# Side-chain swaps in a minibinder against PduT

The target is the propanediol utilization polyhedral body protein PduT from Holophagaceae, possibly a single domain of it.

Target sequence: MATANPNLVPTLGILELSSIAKGLQVADLMLKKAEVRLLKAGPVGAGKFMIHLTGMEADLLEAVEEGHLHSDPFLVSWTYIPNLHPQVLAALQKEKSVELHTDAVGIVEGQALAALVQAADRAVKTTAVRLLELTYNLDLGGKGYFTFTGDLSEVEAALASAEELLREEAAFVHSEILARPHDIIQGLVLEGLESSCF

Starting minibinder, 76 residues: MSSSENSEKIRRKFREIAKMIKARAGSDPEIVSDLARILRVALRLFDRDPGPNPAPNVRSYEQIFELLSERIERLP

Predicted complex (target, then binder):
Amino acid sequence: MATANPNLVPTLGILELSSIAKGLQVADLMLKKAEVRLLKAGPVGAGKFMIHLTGMEADLLEAVEEGHLHSDPFLVSWTYIPNLHPQVLAALQKEKSVELHTDAVGIVEGQALAALVQAADRAVKTTAVRLLELTYNLDLGGKGYFTFTGDLSEVEAALASAEELLREEAAFVHSEILARPHDIIQGLVLEGLESSCF
Amino acid sequence: MSSSENSEKIRRKFREIAKMIKARAGSDPEIVSDLARILRVALRLFDRDPGPNPAPNVRSYEQIFELLSERIERLP
């Protein structure tokens, strides 16, 4: 048993497929290929299927390769993230942010969800922003979003970085900055917008 | 950056990392074997990443190269 922070996942692999049936088959093939651990697999909106795996770097990359090999023609996106930031892991596991107040708030919306996770990871690794939520679920039409807070300049930098990555992957939908959110909006963002779903 | 420019940048980096691993062939064999395995799998992924997808997964390859470089630097 490692003595390190139990919330650390050293490496994350993600495949996003546009078929639930193919997604389930691919998840099975990936798990059989190498010694990896399934964090989560299941449907998201628009009939897509997400697979989250972790494991040692080489084993995980072999599993990702196996999934990639068998995903045609349904692969929407994939990513491989060594040294995943703890804030991103916490958000993926639906753990509430520890933040009690917002500064400026950024929100980024994407349509390729593996790319969205990588954009969130880059944002928190390269700026001082704090991740508030990273959400994709059945009700979001196959899109997802993440929210973050920090000094305005840091929020601007994080948003620009995420947008650049998402545009390179043809995954960008939209983003906004709330420089000083209204107190009611601050409350919604801190609770997590998913809690406010109709 | 265009998909063609990204691909050439990534191919150049594969060649650089391969040379760095070869230069350390006398080091810890378990670690060198793991590095070589990661590079081989990444190269197979890269060679299969077909043209109609707007880009190879540039950020993932960059992070793989960072991982390999960091591990190589730790070799005695």

All structures and binding effects described here are computed predictions, not experimental findings.

## I38R/V41I/R44K/V58N

The modelled interface deteriorates sharply with I38R/V41I/R44K/V58N. In the starting binder, Ile38 rests on target Ala58, Val41 lies against target Leu61, Glu62 and Glu65, and Arg44 pairs with that same Glu65. Larger side chains at 38 and 41 may crowd this face of binder helix 2, but the variant has no reliable placement to check this against.

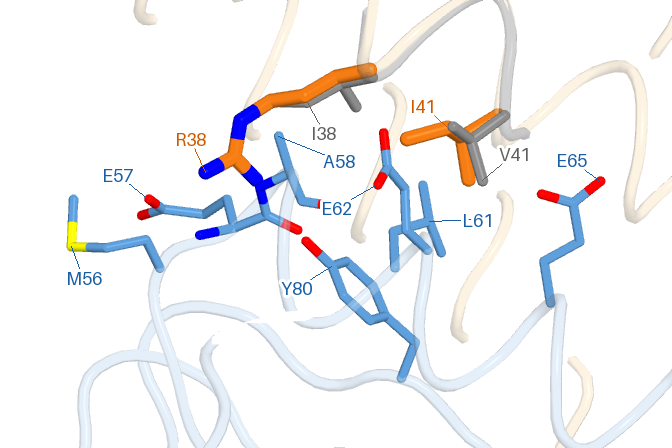
V41I and I38R laid onto the starting pose near target Ala58, Leu61 and Glu65, with old side chains gray, new ones orange and target residues blue. Throughout, dashed lines are the polar contacts of just the one model drawn; some don't hold up in repeat predictions, and the text doesn't count them.

## R37K/R48I/P56R/E70L

With R37K/R48I/P56R/E70L, the modelled interface again deteriorates greatly, leaving the binding position uncertain. Binder Arg37 originally forms salt bridges with target Asp59 and Glu62, and binder Arg48 hydrogen-bonds to target His68. Lysine keeps the charge at 37, whereas isoleucine at 48 cannot make that hydrogen bond, which is one possible cost.

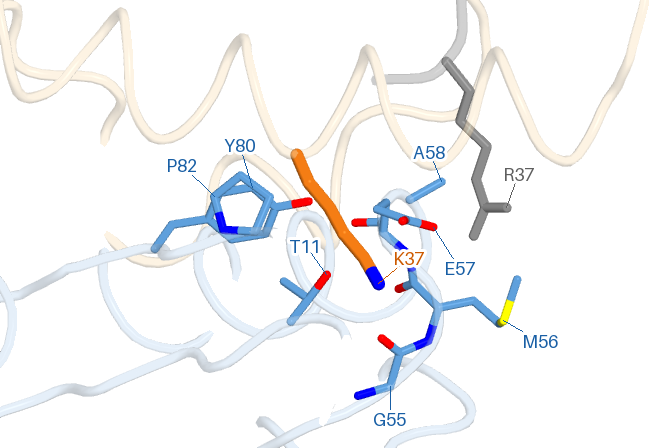
R37K superimposed on the starting pose, with target Glu57, Ala58 and Tyr80.

## A42V/R48I/V58G/R59K

A42V/R48I/V58G/R59K makes the modelled interface deteriorate severely, and no dependable pose emerges. The binder again gives up Arg48, along with Arg59, which lies across target Gln118, Arg122 and Leu165. Glycine at 58 could also loosen binder helix 3, though these effects cannot be separated.

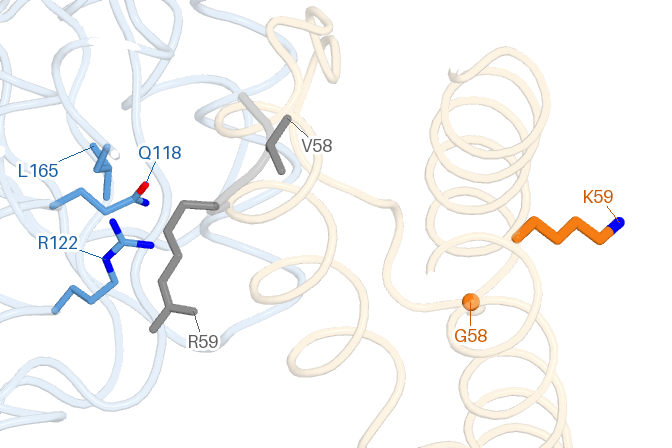
R59K and V58G overlaid on the starting pose beside target Gln118, Arg122 and Leu165.

## V41A/R44N/R48L/E70I

A large deterioration of the modelled interface follows V41A/R44N/R48L/E70I. The design cannot be placed with confidence. Removing binder Arg44 and Arg48 takes positive charge away from the area around target Glu65 and His68, which plausibly suits this acidic helix poorly. The starting design remains the running best.

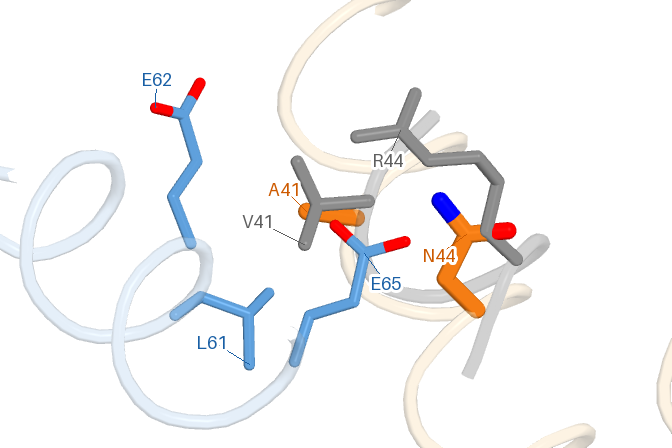
V41A and R44N laid onto the starting pose facing target Leu61, Glu62 and Glu65.

## S3K/L45I/R59D/Q63E

The modelled interface deteriorates under S3K/L45I/R59D/Q63E. Binder Ile45 keeps leucine's contacts with target Leu61, Glu65, His68 and Trp78, and position 3 stays off the interface. Binder Asp59 gains a salt bridge to target Arg122 but sits near target Glu169. Binder Glu63 loses glutamine's hydrogen bond to target Lys125 and approaches target Asp121. Repulsion between these acids may outweigh the new pairing.

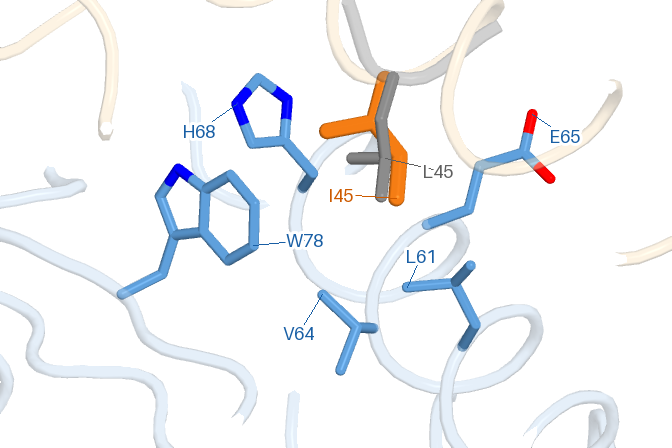
L45I among target Leu61, Val64, Glu65, His68 and Trp78.

## R37M/I38M/Y61F/E70F

R37M/I38M/Y61F/E70F causes the modelled interface to deteriorate markedly. Binder Met38 extends from target Ala58 to Glu57 and Leu61, and binder Phe61 stays on target Trp78. Neutral Met37, however, forfeits the salt bridges to target Asp59 and Glu62, a likely cost. The binder shifts, and its Ser60 loses a hydrogen bond to the backbone of target Tyr80.

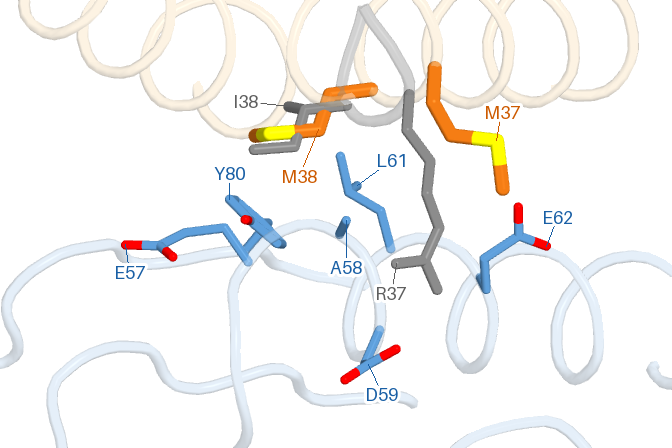
I38M and R37M beside target Glu57, Ala58, Asp59, Leu61 and Glu62.

## L45V/D49T/Y61I/L67N

For L45V/D49T/Y61I/L67N, the modelled interface deteriorates substantially. The shorter binder Val45 touches target Val64 but no longer reaches Leu61 or His68. Binder Ile61 still meets target Trp78, now without an aromatic ring. Binder Asn67 adds hydrogen bonds to target Glu57 and Asn83, but these apparently cannot make up for reduced hydrophobic packing.

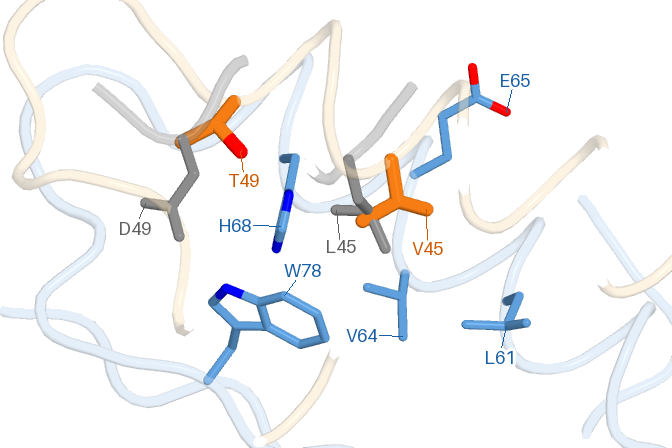
L45V and D49T near target Val64, Glu65, His68 and Trp78.

## N57T/V58A/Q63Y/I64L

The modelled interface deteriorates steeply with N57T/V58A/Q63Y/I64L. Binder Thr57 lacks asparagine's hydrogen bond to the backbone of target Trp78. Binder Tyr63 lies on target Ile81 and Pro82 but drops the bond to Lys125, while binder Leu64 preserves packing on target Leu61 and Tyr80. Binder Ser60 also lets go of target Gln118, so lost polar anchoring is a reasonable explanation.

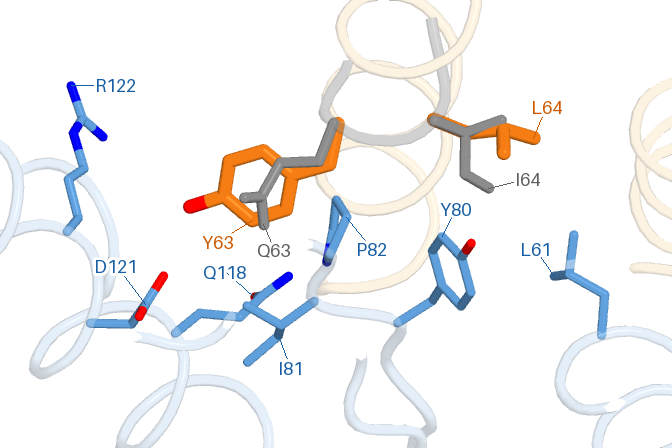
Q63Y and I64L with target Leu61, Tyr80, Ile81 and Pro82.

## I38M/V41A/R59H/Y61F

With I38M/V41A/R59H/Y61F, the modelled interface improves, and this design becomes the running best. Binder Met38 spans target Glu57, Ala58 and Leu61, Ala41 retains valine's partners, and Phe61 keeps the contact with target Trp78. Binder His59 rests on target Gln118 and Leu165 without pressing a positive charge against target Arg122. The gain comes although binder Arg44 loses its salt bridge and binder Gln63 its hydrogen bond.

I38M, V41A and Y61F have all appeared in much poorer designs, so the accompanying swaps matter. Retaining binder Arg37 and Arg48 may let them pay off here.

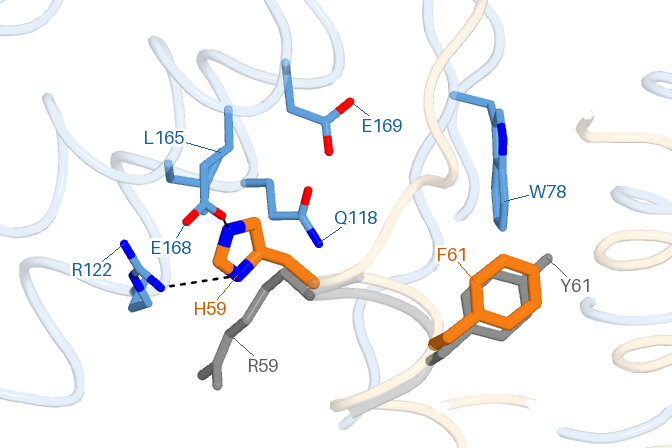
R59H and Y61F near target Trp78, Gln118, Arg122 and Leu165.

## R44K/P54R/S60T/P76Q

The modelled interface improves with R44K/P54R/S60T/P76Q, and all four swaps carry forward. Binder Thr60 keeps serine's hydrogen bonds to target Thr79 and Gln118. It loses the bond to the backbone of target Tyr80 but packs along Trp78, Thr79 and Tyr80, so its extra methyl may improve the fit to this strand. Binder Lys44 stays against target Glu65, Arg54 only grazes target Leu75, and Gln76 makes no lasting contact.

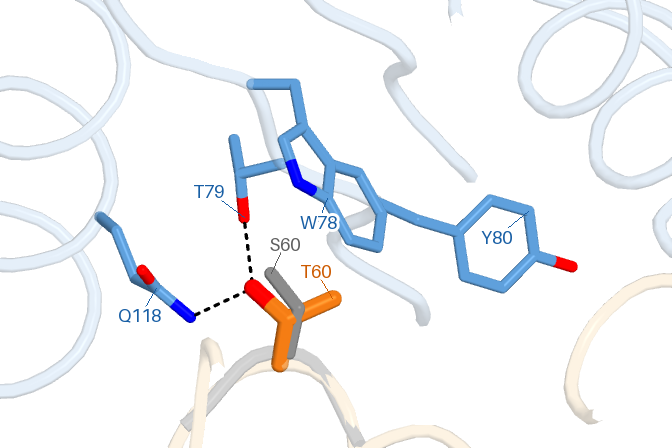
S60T against target Trp78, Thr79, Tyr80 and Gln118.

## N57A/H59D/Q63E/I72L

N57A/H59D/Q63E/I72L brings a severe deterioration of the modelled interface, with no trustworthy pose. In the running best, binder Asn57 bonds to the backbone of target Trp78, and binder His59 now hydrogen-bonds to target Arg122 and Glu168. Alanine cannot replace the asparagine bond, and acids at 59 and 63 probably face repulsion from neighbouring target carboxylates.

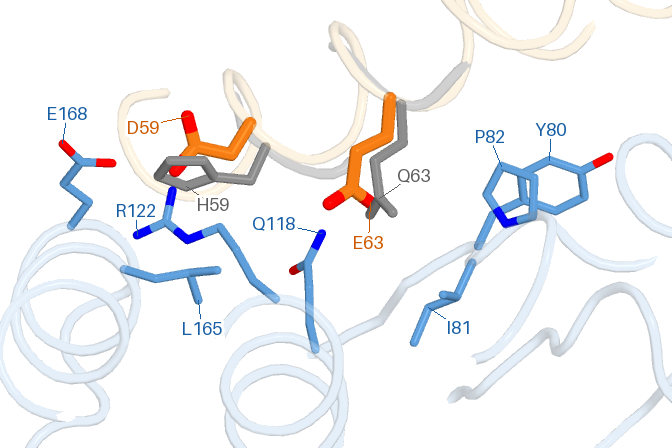
Q63E and H59D overlaid on the earlier pose near target Pro82, Arg122 and Glu168.

## R37K/A41E/E70I/R71Q

Under R37K/A41E/E70I/R71Q, the modelled interface deteriorates. Binder Lys37 preserves the salt bridges to target Asp59 and Glu62, though not the packing on Ala58. The likelier costs are binder Glu41, which puts an acid beside target Glu62 and Glu65, and binder Gln71, which gives up arginine's salt bridge to target Glu57.

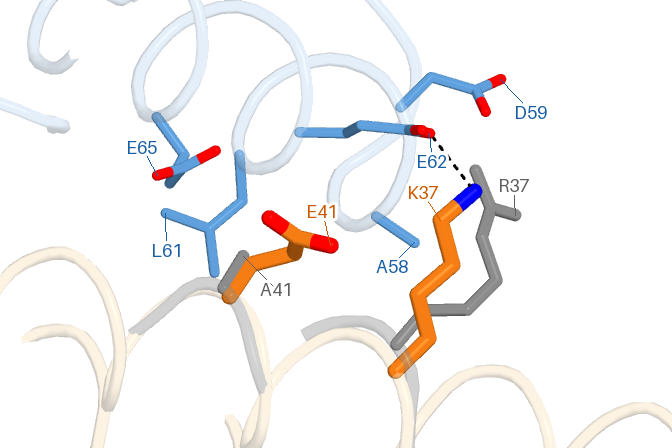
A41E and R37K facing target Asp59, Glu62 and Glu65.

## L45A/V58A/F61L/Q63E

The modelled interface deteriorates greatly with L45A/V58A/F61L/Q63E. Binder Ala45 only skims target Glu65, His68 and Trp78, and binder Leu61 loses phenylalanine's hold on that tryptophan. Binder Glu63 again lies near target Asp121. The pose moves and the hydrogen bonds from binder Arg48 and Asn57 disappear, suggesting that packing around target Trp78 helps position them.

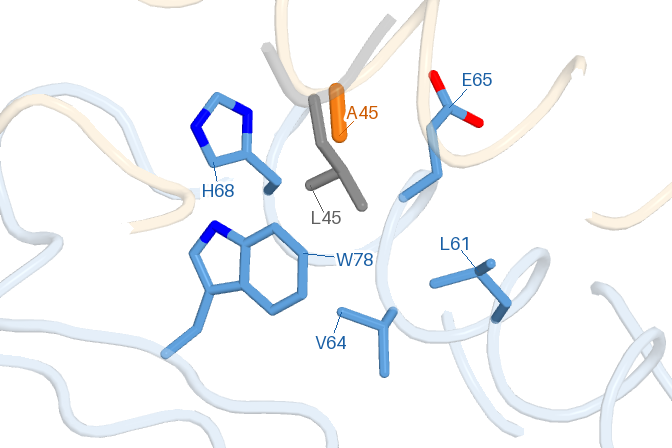
L45A opposite target Glu65, His68 and Trp78.

## F14L/K22E/A55V/P56L

F14L/K22E/A55V/P56L improves the modelled interface and becomes the running best. Binder Val55 gains packing on target Glu169, which binder Leu56 merely brushes, as proline did. Positions 14 and 22 in binder helix 1 stay away from the target. Elsewhere, binder Asp49 gains hydrogen bonds to target His68 and Trp78, and binder Arg48 bonds to the backbone of target Glu65. The loop may be settling differently, but no single swap can take the credit.

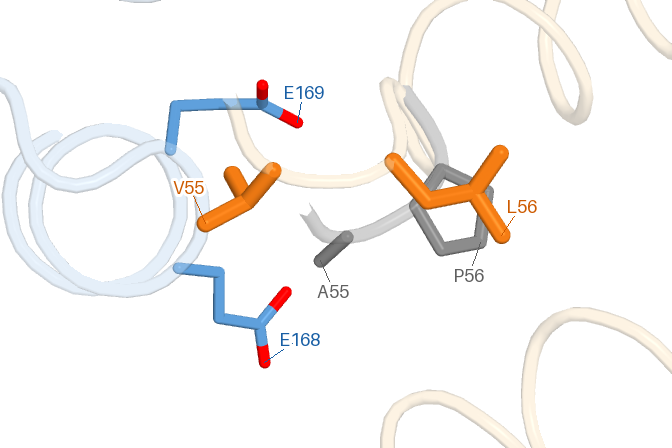
A55V and P56L beside target Glu168 and Glu169.

## D34A/D49I/R54W/H59W

A large deterioration of the modelled interface accompanies D34A/D49I/R54W/H59W. In the running best, binder Arg54 forms a salt bridge with target Asp72 and bonds to the backbone of target Leu75. Trp54 makes no steady contact, and neither does Ile49, which abandons target His68 and Trp78. Binder Trp59 packs on target Arg122 and Leu165 without histidine's hydrogen bonds, and Ala34 recedes from target Ala58. Hydrophobic bulk seems a poor substitute for these polar links.

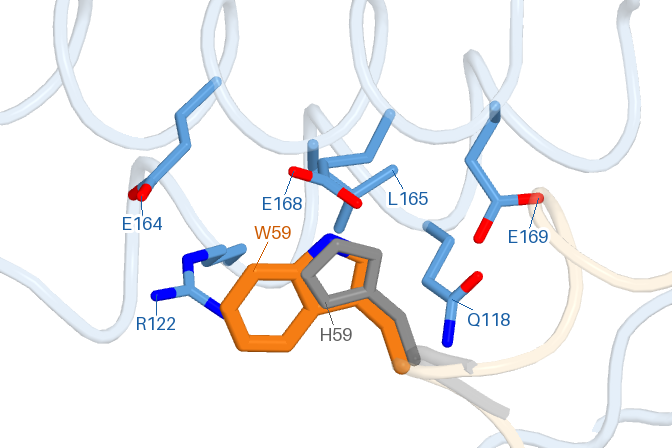
H59W near target Arg122, Leu165 and Glu168.

## D49N/N57L/R71H/R74K

With D49N/N57L/R71H/R74K, the modelled interface deteriorates sharply. Binder Asn49 keeps a hydrogen bond to target His68 but releases Trp78, and binder Leu57 cannot bond to that tryptophan's backbone. Binder His71 loses the salt bridge to target Glu57, while position 74 remains out of contact. The binder shifts and its Arg54 parts from target Asp72 and Leu75, suggesting that the loop's contacts depend on one another.

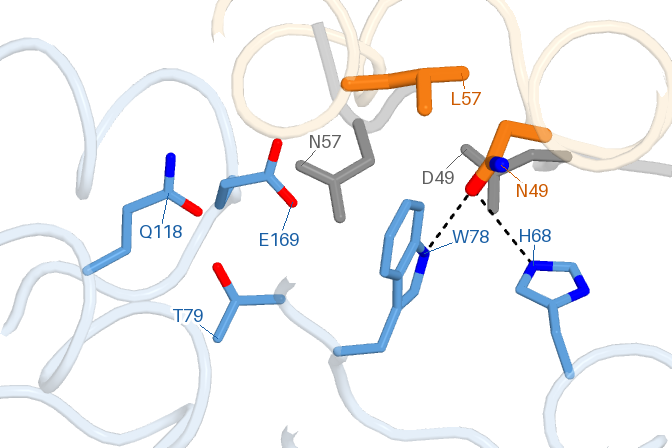
D49N and N57L around target His68 and Trp78.

## N57D/V58T/H59D/Q63E

The modelled interface deteriorates with N57D/V58T/H59D/Q63E. Binder Asp57 loses the backbone bond to target Trp78 and sits near target Glu169. Binder Asp59 pairs with target Arg122 but faces Glu168 and Glu169, and binder Glu63 neighbours target Asp121. Binder Asp49 also loses its hydrogen bonds, and Arg54 its salt bridge. Clustered negative charge is a plausible cause.

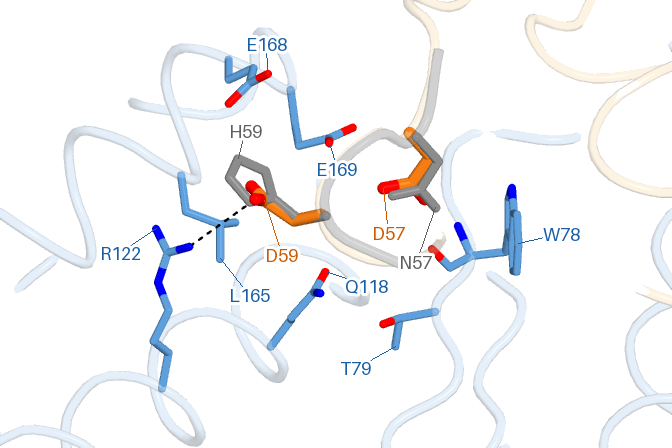
H59D and N57D near target Trp78, Arg122, Glu168 and Glu169.

## What the predictions favor

The best design overall combines I38M/V41A/R59H/Y61F, R44K/P54R/S60T/P76Q and F14L/K22E/A55V/P56L. Its modelled interface is confidently placed and greatly improved over the start.

Final sequence: MSSSENSEKIRRKLREIAKMIEARAGSDPEIVSDLARMLRAALKLFDRDPGPNRVLNVHTFEQIFELLSERIERLQ

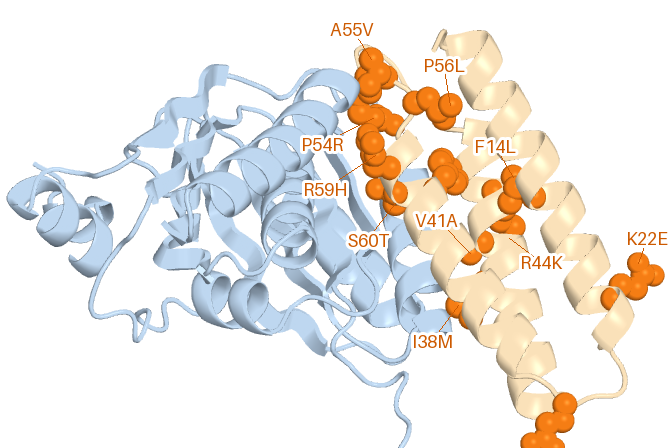
The final complex, with the target pale blue, the binder pale orange and side chains that differ from the start as orange spheres.

Every design changes several residues together, so these preferences are inferred from patterns. Along the acidic target helix from Glu57 to Glu65, the predictions favor positive binder side chains: arginine at 37, 48 and 71, and lysine or arginine at 44. Beside them, methionine at 38 and a small, neutral residue at 41 fit against target Leu61.

Target Trp78 and its strand form the centre of the site. The predictions favor binder Leu45 and an aromatic ring at 61 for packing, Asp49 and Asn57 for hydrogen bonds, and Thr60 for both. Binder Ile64 and Leu67 cover target Tyr80. At the edges, binder Arg54 reaches target Asp72, Val55 meets target Glu169, and His59 suits the mixed charges of target Arg122 and Glu168.

The predictions argue against acids at binder positions 41, 57, 59 and 63, even where one gains a salt bridge. They also disfavor shrinking binder Leu45, removing the charge at 37, 48 or 71, and replacing the loop's polar Asp49, Arg54 or Asn57 with hydrophobic side chains.